Side-chain replacements in a minibinder against a halobacterial DUF1643 protein

The target was a DUF1643 domain-containing protein from Halobacteria, possibly one domain of a longer chain. Its site consisted mostly of loops, with a few helical residues.

Target sequence: MSDTPLRDNRRDAVLSDCGEYRYRLSRTWNASKPTVAFVMLNPSTADDVDDDPTIRRCRGFAEDWGYGSIVVANLFAMRSSEPEALHDHPDPVGPENDDHLRAVCEEAEQVVAAWGAKGSFKDRALEVAALLEDELYALETTKAGHPSHPLYLPSGLEPEPWDSSVLEDGDSE

Starting minibinder, 82 residues: QHPTARAIIAVLRYAGENGDDGKHAEQLADLREQLDAIVRAGREHSPAMRELREKMISFVEKSYPGHLSDPTLAAILAELRQ

Predicted structure:
């Protein structure tokens, strides 16, 4: 089917028609190189006009690892600059988010989880880890075992395999 | 790892886990990059590290005033002030 003009005005991102959700964001700087995906907590309200510091950080890591594209997906698709707003929203995940998460992870050569400690909200980190069934990677982990958000991490890190079972075992020890 | 660098990293991780939500992402990114540069250069005992420590204390007090009574953040700030 031909590409439609409405989808073209959001070429670097897929938002819901109402604008409340951002299901994915992508940036490509070298199409001959593979794509890495980052799965984070939720998108900010900063839009597709400029890359925010988090997107710039993800691109910096991806370039260092030899990738030519990033794709960003989220545990919750609701756009908010404050994760506390996720608590008050009746559907912070978004109706299409699981489908986009699956597609993003199928398209990417490597999937880096990077959602931080708030990924425990509504058990969403466990839900998504089970949903994806892919090998997940992390740069670092929080004390509770969640993959750390990349903005707060130093340069020079390499992704390491990460298993969601550490989240289930963290409280039982 | 130098105690001041450890405390600054603890603030950054606290912000990512508890309080920032992306609101101060530009300033946090700048502070993180300054720390990285100091550590890479081996200058943890320099005036630049002392200036960064003060910037970090000021940032926390200005940006997270509602969290200052949180025992976790208070402990990090106490370490920074030493």
């Amino acid at each position: 089917m031909s590409d439609t003009p409405l989808r073209d005005n959001r070429r670097d991102a897929v938002l819901s028609d109402c604008g409340e959700y951002r299901y994915r964001l992508s940036r490509t700087w070298n199409a001959s190189k593979p794509t890495v995906a980052f799965v984070m907590l939720n998108p900010s309200t900063a839009d597709d006009v400029d890359d925010d510091p988090t997107i710039r950080r993800c691109r910096g890591f991806a370039e260092d690892w030899g990738y030519g594209s990033i794709v960003v997906a989220n545990l919750f698709a609701m756009r908010s600059s404050e994760p506390e707003a996720l608590h008050d929203h009746p559907d912070p995940v978004g109706p299409e988010n699981d489908d986009h998460l699956r597609a993003v992870c199928e398209e990417a050569e490597q999937v880096v989880a990077a959602w931080g400690a708030k990924g425990s909200f509504k058990d969403r980190a466990l839900e998504v880890a089970a949903l994806l069934e892919d090998e997940l990677y992390a740069l670092e982990t929080t004390k509770a075992g969640h993959p750390s958000h990349p903005l707060y991490l130093p340069s020079g890190l390499e992704p390491e395999p990460w298993d969601s079972s550490v989240l289930e075992d963290g409280d039982s020890e | 790892q130098h105690p001041t660098a450890r405390a600054i990293i603890a603030v950054l991780r606290y912000a990512g886990e508890n309080g920032d939500d992306g609101k101060h992402a530009e300033q946090l990114a700048d502070l993180r990059e300054q720390l990285d540069a100091i550590v890479r250069a081996g200058r943890e005992h320099s005036p630049a590290m002392r200036e960064l420590r003060e910037k970090m204390i000021s940032f926390v007090e200005k940006s997270y005033p509602g969290h200052l009574s949180d025992p976790t953040l208070a402990a990090i700030l106490a370490e920074l002030r030493q």

Nothing was measured in the laboratory; all structures and outcomes were computed predictions. Initially, binder helix 1 lay against target Ala117, Glu140, Thr142 and Tyr152, while helix 2 met target Pro53, Arg56, Arg57 and the Leu151 to Pro154 loop. Each mutant was compared with its parent, the best design at that point. Residues below belong to the binder unless assigned to the target.

(1) The E17K/D20N mutant was predicted to bind the target worse. Glu17 in helix 1 had rested against target Ala117 and Thr142, while loop residue Asp20 grazed target Ser81 and Tyr152. The mutant could not be placed reliably, so neither the charge reversal nor the neutralization could be singled out.

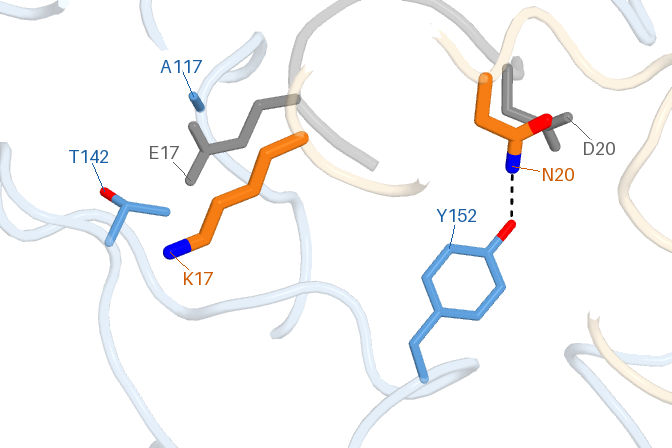
E17K/D20N near target Ala117, Thr142 and Tyr152, with old side chains gray, new ones orange and target residues blue. Throughout, dashed lines are the polar contacts of just the one model drawn; only those that persist from model to model count as bonds in the text.

(2) For L28I/A29L, the predicted interface was far better than the parent's. In helix 2, Ile28 kept the contact with target Tyr152 and added target Leu151. Ala29 had scarcely reached the surface, whereas Leu29 lay against target Pro53 and Arg56. Fuller nonpolar packing plausibly outweighed the loss of a hydrogen bond from Arg32 to the target backbone. Both replacements were carried forward.

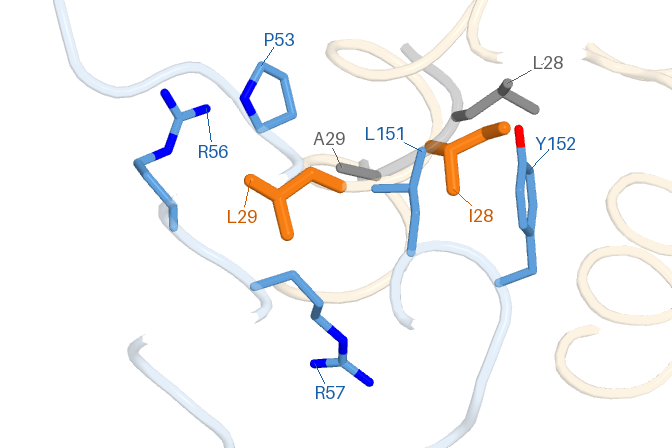
L28I/A29L beside target Pro53, Arg56, Arg57, Leu151 and Tyr152.

(3) The L12F/T72E mutant was expected to bind more avidly than the parent. Phe12 in helix 1 met target Tyr152, as leucine had, and position 72 in helix 4, previously without a stable partner, formed a salt bridge with target Lys143. Either aromatic packing or the new charge pair may have helped, and both replacements were kept.

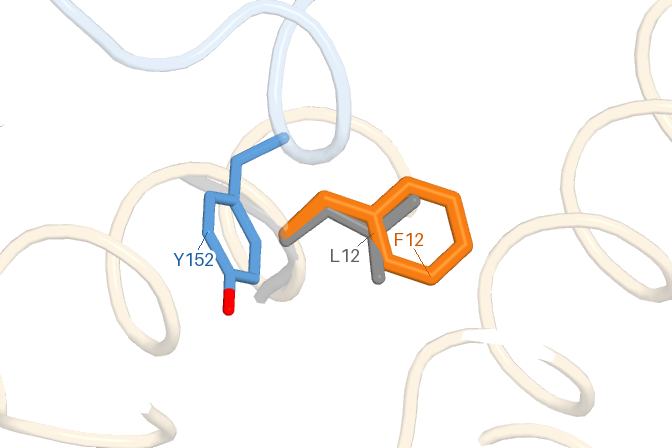
L12F beside target Tyr152.

(4) Under I9W/A25V, predicted affinity fell sharply. Trp9 in helix 1 reached target Leu153 as well as Pro154, and Val25 in helix 2 retained alanine's partners, target Pro53 and Leu151. However, Gly22 lost its backbone hydrogen bond to target Tyr152, and Glu26 left target Pro53, suggesting that added bulk disturbed a close fit.

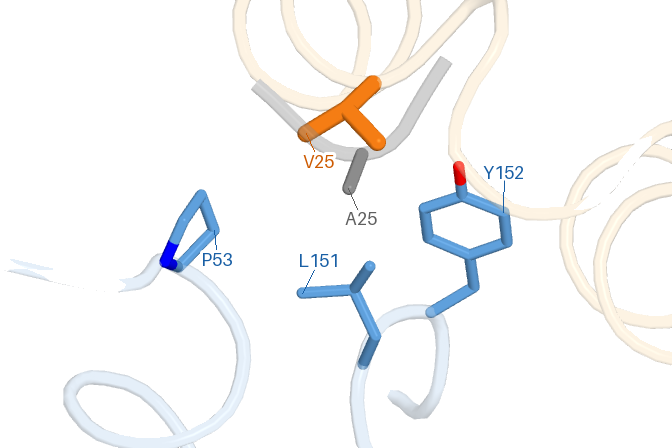
A25V among target Pro53, Leu151 and Tyr152.

(5) With A15L/D21L, computed affinity improved. Asp21 had touched target Pro83 and paired with target Lys118, but lay near the like charge of target Glu84. The binder shifted, and Leu21 settled against target His149 and Tyr152, while position 15 in helix 1 lost its contact with that tyrosine. New packing or relief of repulsion may have contributed. This mutant became the parent.

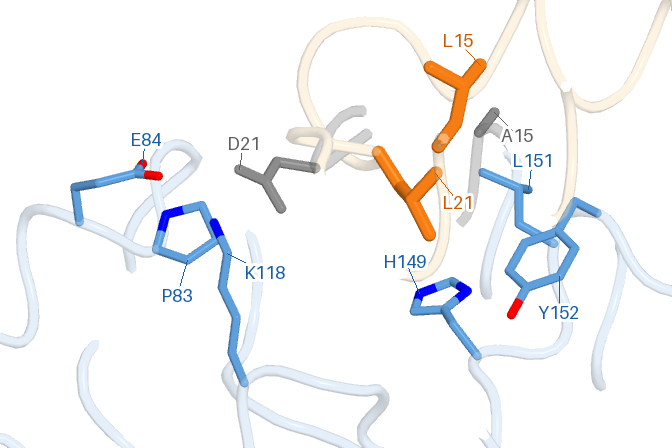
A15L/D21L with target Pro83, Glu84, Lys118, His149 and Tyr152.

(6) The L21A/L29I mutant was predicted to bind less well. Ala21 still met target His149 and Tyr152, adding a backbone hydrogen bond to the latter, and Ile29 added target Leu151 to leucine's partners, target Pro53 and Arg57. Although Arg32 stopped packing against target Tyr152, the contacts did not clearly explain the decline.

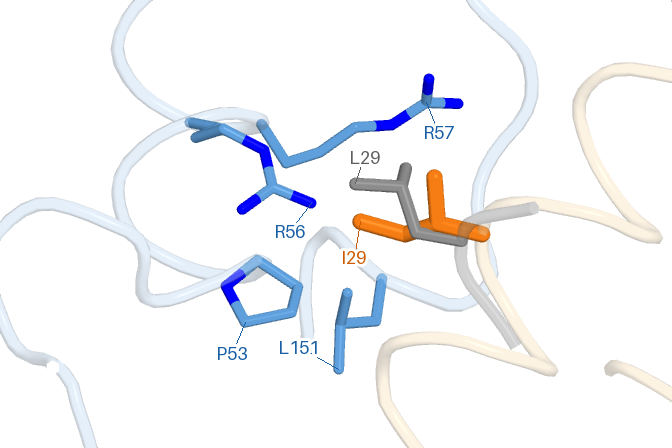
L29I beside target Pro53, Arg56, Arg57 and Leu151.

(7) The modelled interface of R13H/R32N was about as good as that of the parent, which was retained. His13 in helix 1 replaced a salt bridge to target Glu140 with a hydrogen bond. In helix 2, Asn32 gave up arginine's packing along target Tyr152 to Pro154, but hydrogen-bonded to the backbone of target Leu151 and Leu153 and removed a positive charge near target Arg57. Gains and losses may have cancelled.

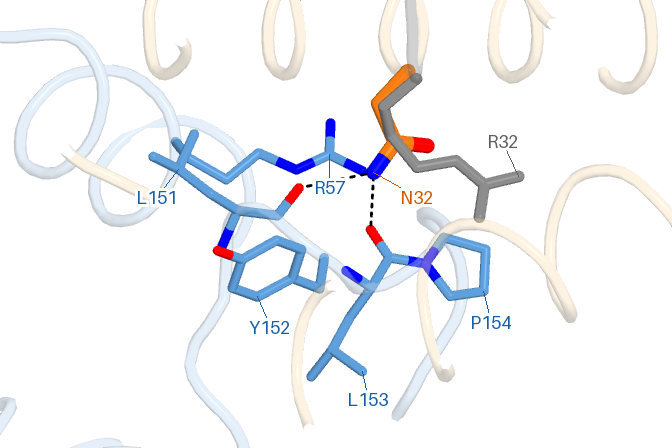
R32N with target Arg57 and Leu151 to Pro154.

(8) The L29V/D36N mutant was expected to bind far less avidly. The shorter Val29 touched target Leu151 instead of Pro53 and Arg57. Asn36 in helix 2 still hydrogen-bonded to target Ser155 but lacked aspartate's salt bridge to target Arg57. Both replacements thus withdrew from the same arginine, a plausible cause of the large drop.

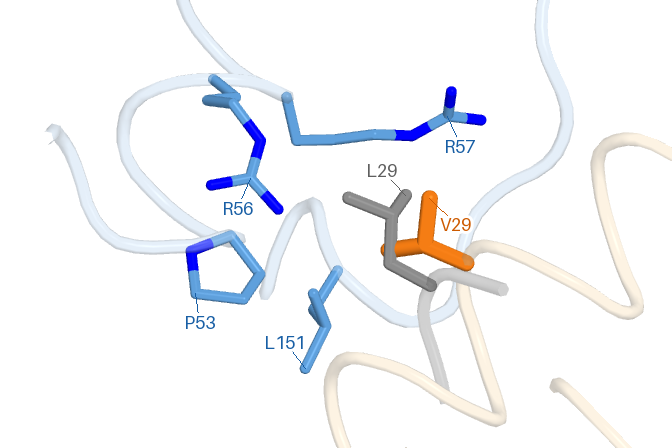
L29V near target Pro53, Arg56, Arg57 and Leu151.

(9) Under F12W/D36I, predicted affinity dropped steeply. Phe12 had lain against target Tyr152, and Asp36 had engaged target Arg57 and the Ser155 backbone. No dependable binding arrangement emerged for the mutant. An isoleucine side chain cannot make those polar bonds, and tryptophan may have been too large, but their effects were not separated.

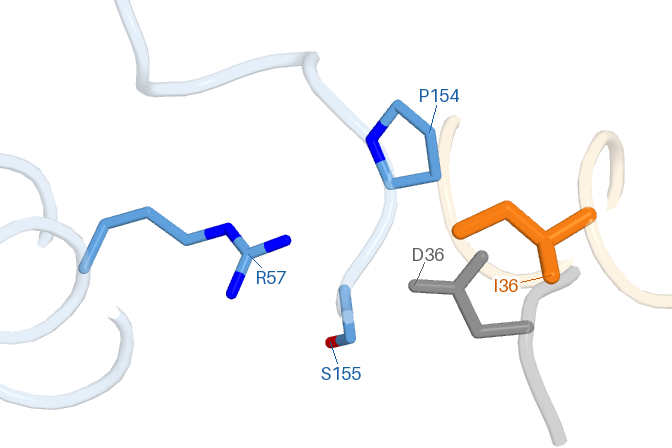
D36I near target Arg57, Pro154 and Ser155.

(10) With F12L/E26D, computed affinity worsened. Leu12 still touched target Tyr152, and Asp26 in helix 2 preserved both the contact with target Pro53 and the salt bridge to target Arg56. The unchanged partners left the result unexplained, although smaller side chains may have engaged them less well.

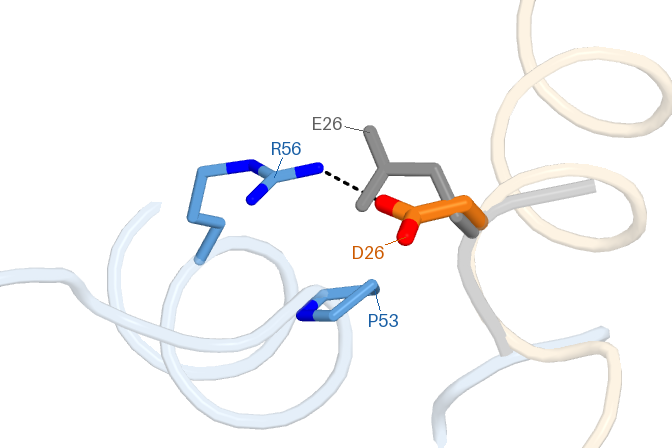
E26D beside target Pro53 and Arg56.

(11) The L29A/A74R mutant was predicted to bind more weakly. Ala29 only brushed target Pro53 and Leu151, losing leucine's packing against target Pro53 and Arg57. Position 74 in helix 4 had no lasting target contact before or after, making the truncation the likelier cause.

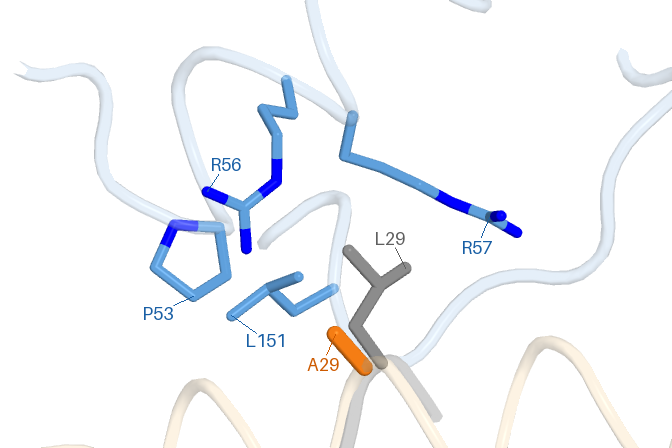
L29A with target Pro53, Arg56, Arg57 and Leu151.

(12) For L29K/E33A, the predicted interface was far worse than the parent's. Lys29 reached target Pro53 and Arg56 but brought a positive charge next to that arginine. Ala33 in helix 2 lost glutamate's marginal contact with target Arg57, and the Asp36 salt bridge also disappeared. A more positive helix presumably suited this basic patch poorly.

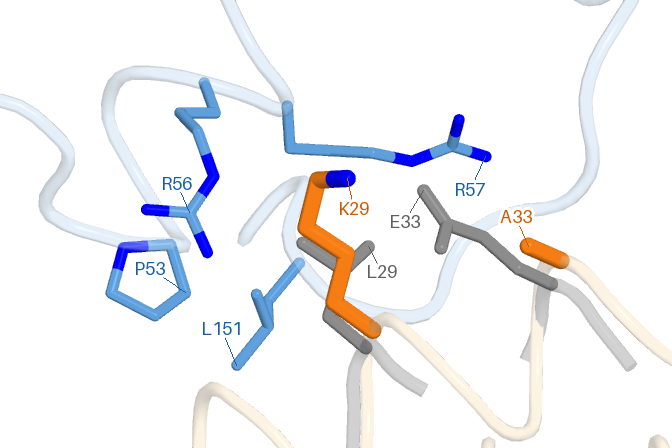
L29K/E33A near target Pro53, Arg56, Arg57 and Leu151.

(13) The A25W/E26G mutant was expected to bind much less avidly. Trp25 added a contact with target Ser44, but Gly26 lost the salt bridge to target Arg56 and most contact with target Pro53. Crowding by tryptophan, the missing charge pair and glycine's tendency to destabilize helices were all possible causes.

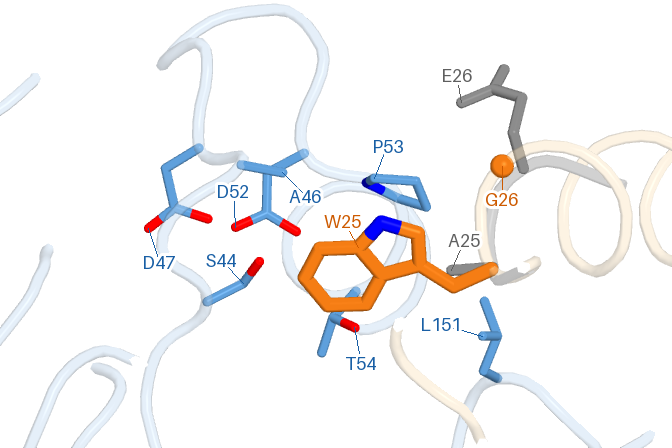
A25W/E26G with target Ser44, Asp52, Pro53, Thr54 and Leu151.

(14) Under L29A/H67D, modelled affinity fell a long way. Ala29 again only skimmed target Pro53 and Leu151, and loop position 67 had no stable target partner with either side chain. The drop exceeded that of L29A/A74R, suggesting that the accompanying replacements mattered in ways the contacts did not reveal.

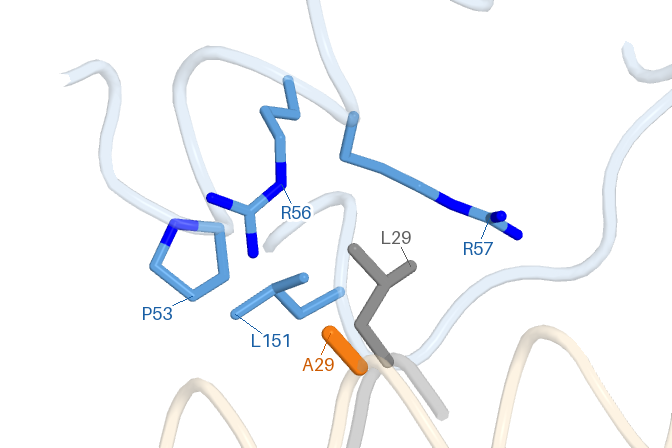
L29A beside target Pro53, Arg56, Arg57 and Leu151.

(15) With L21D/R32M, predicted affinity improved. The restored Asp21 left target His149 and Tyr152 and only grazed target Ser81 and Pro83. Met32 lost arginine's hydrogen bond to the target backbone but kept its packing along target Tyr152, Leu153 and Pro154, without a like charge near target Arg57. Ile9, Leu15 and Leu29 also gained contacts with that loop. Packing without repulsion was a plausible explanation, though neither replacement was tested alone. Both were kept.

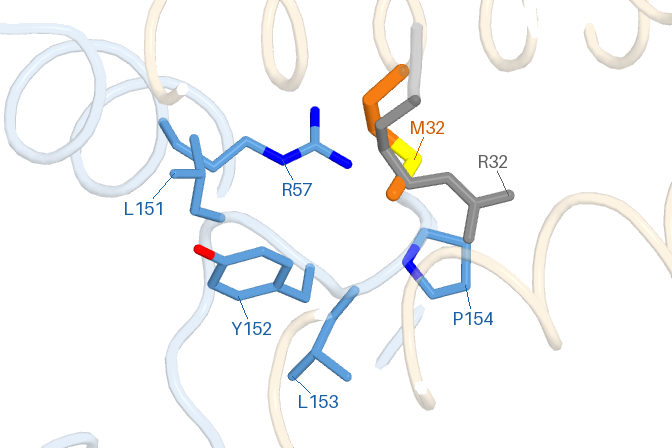
R32M with target Arg57 and Leu151 to Pro154.

The best design overall was mutant 15, which differed from the start by L12F/A15L/L28I/A29L/R32M/T72E. It was predicted to bind far better, with a confidently modelled interface.

Final sequence: QHPTARAIIAVFRYLGENGDDGKHAEQILDLMEQLDAIVRAGREHSPAMRELREKMISFVEKSYPGHLSDPELAAILAELRQ

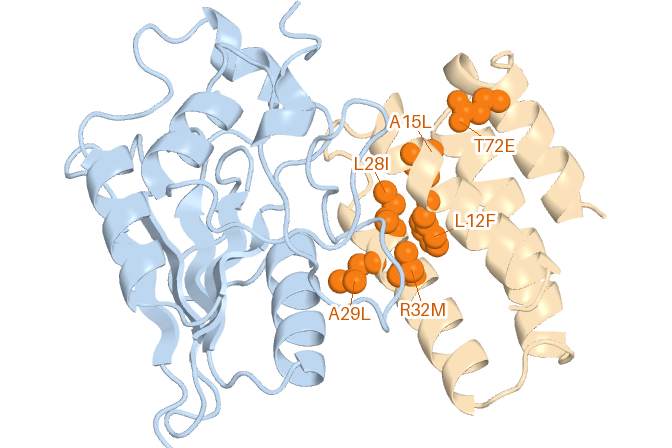
The final complex, with the target pale blue, the binder pale orange and side chains that differ from the start as orange spheres.

The predictions favored nonpolar cover for the target's Leu151 to Pro154 loop: Phe12, Leu15, Ile28 and Met32 around target Tyr152, and Ile9 against target Pro154. They favored leucine at position 29, spanning target Pro53, Arg56, Arg57 and Leu151, and a small alanine at position 25. Around this core, they favored complementary charges, pairing Glu26, Asp36, Glu72 and Arg13 with target Arg56, Arg57, Lys143 and Glu140, respectively. Glu17 and Asp20 added hydrogen bonds to the target's Lys143 backbone and Tyr152. Because replacements came in pairs, individual penalties remained inferences, but the predictions argued against shorter, beta-branched or positive side chains at position 29, added bulk at position 25, and removal of the acids facing the target's arginines.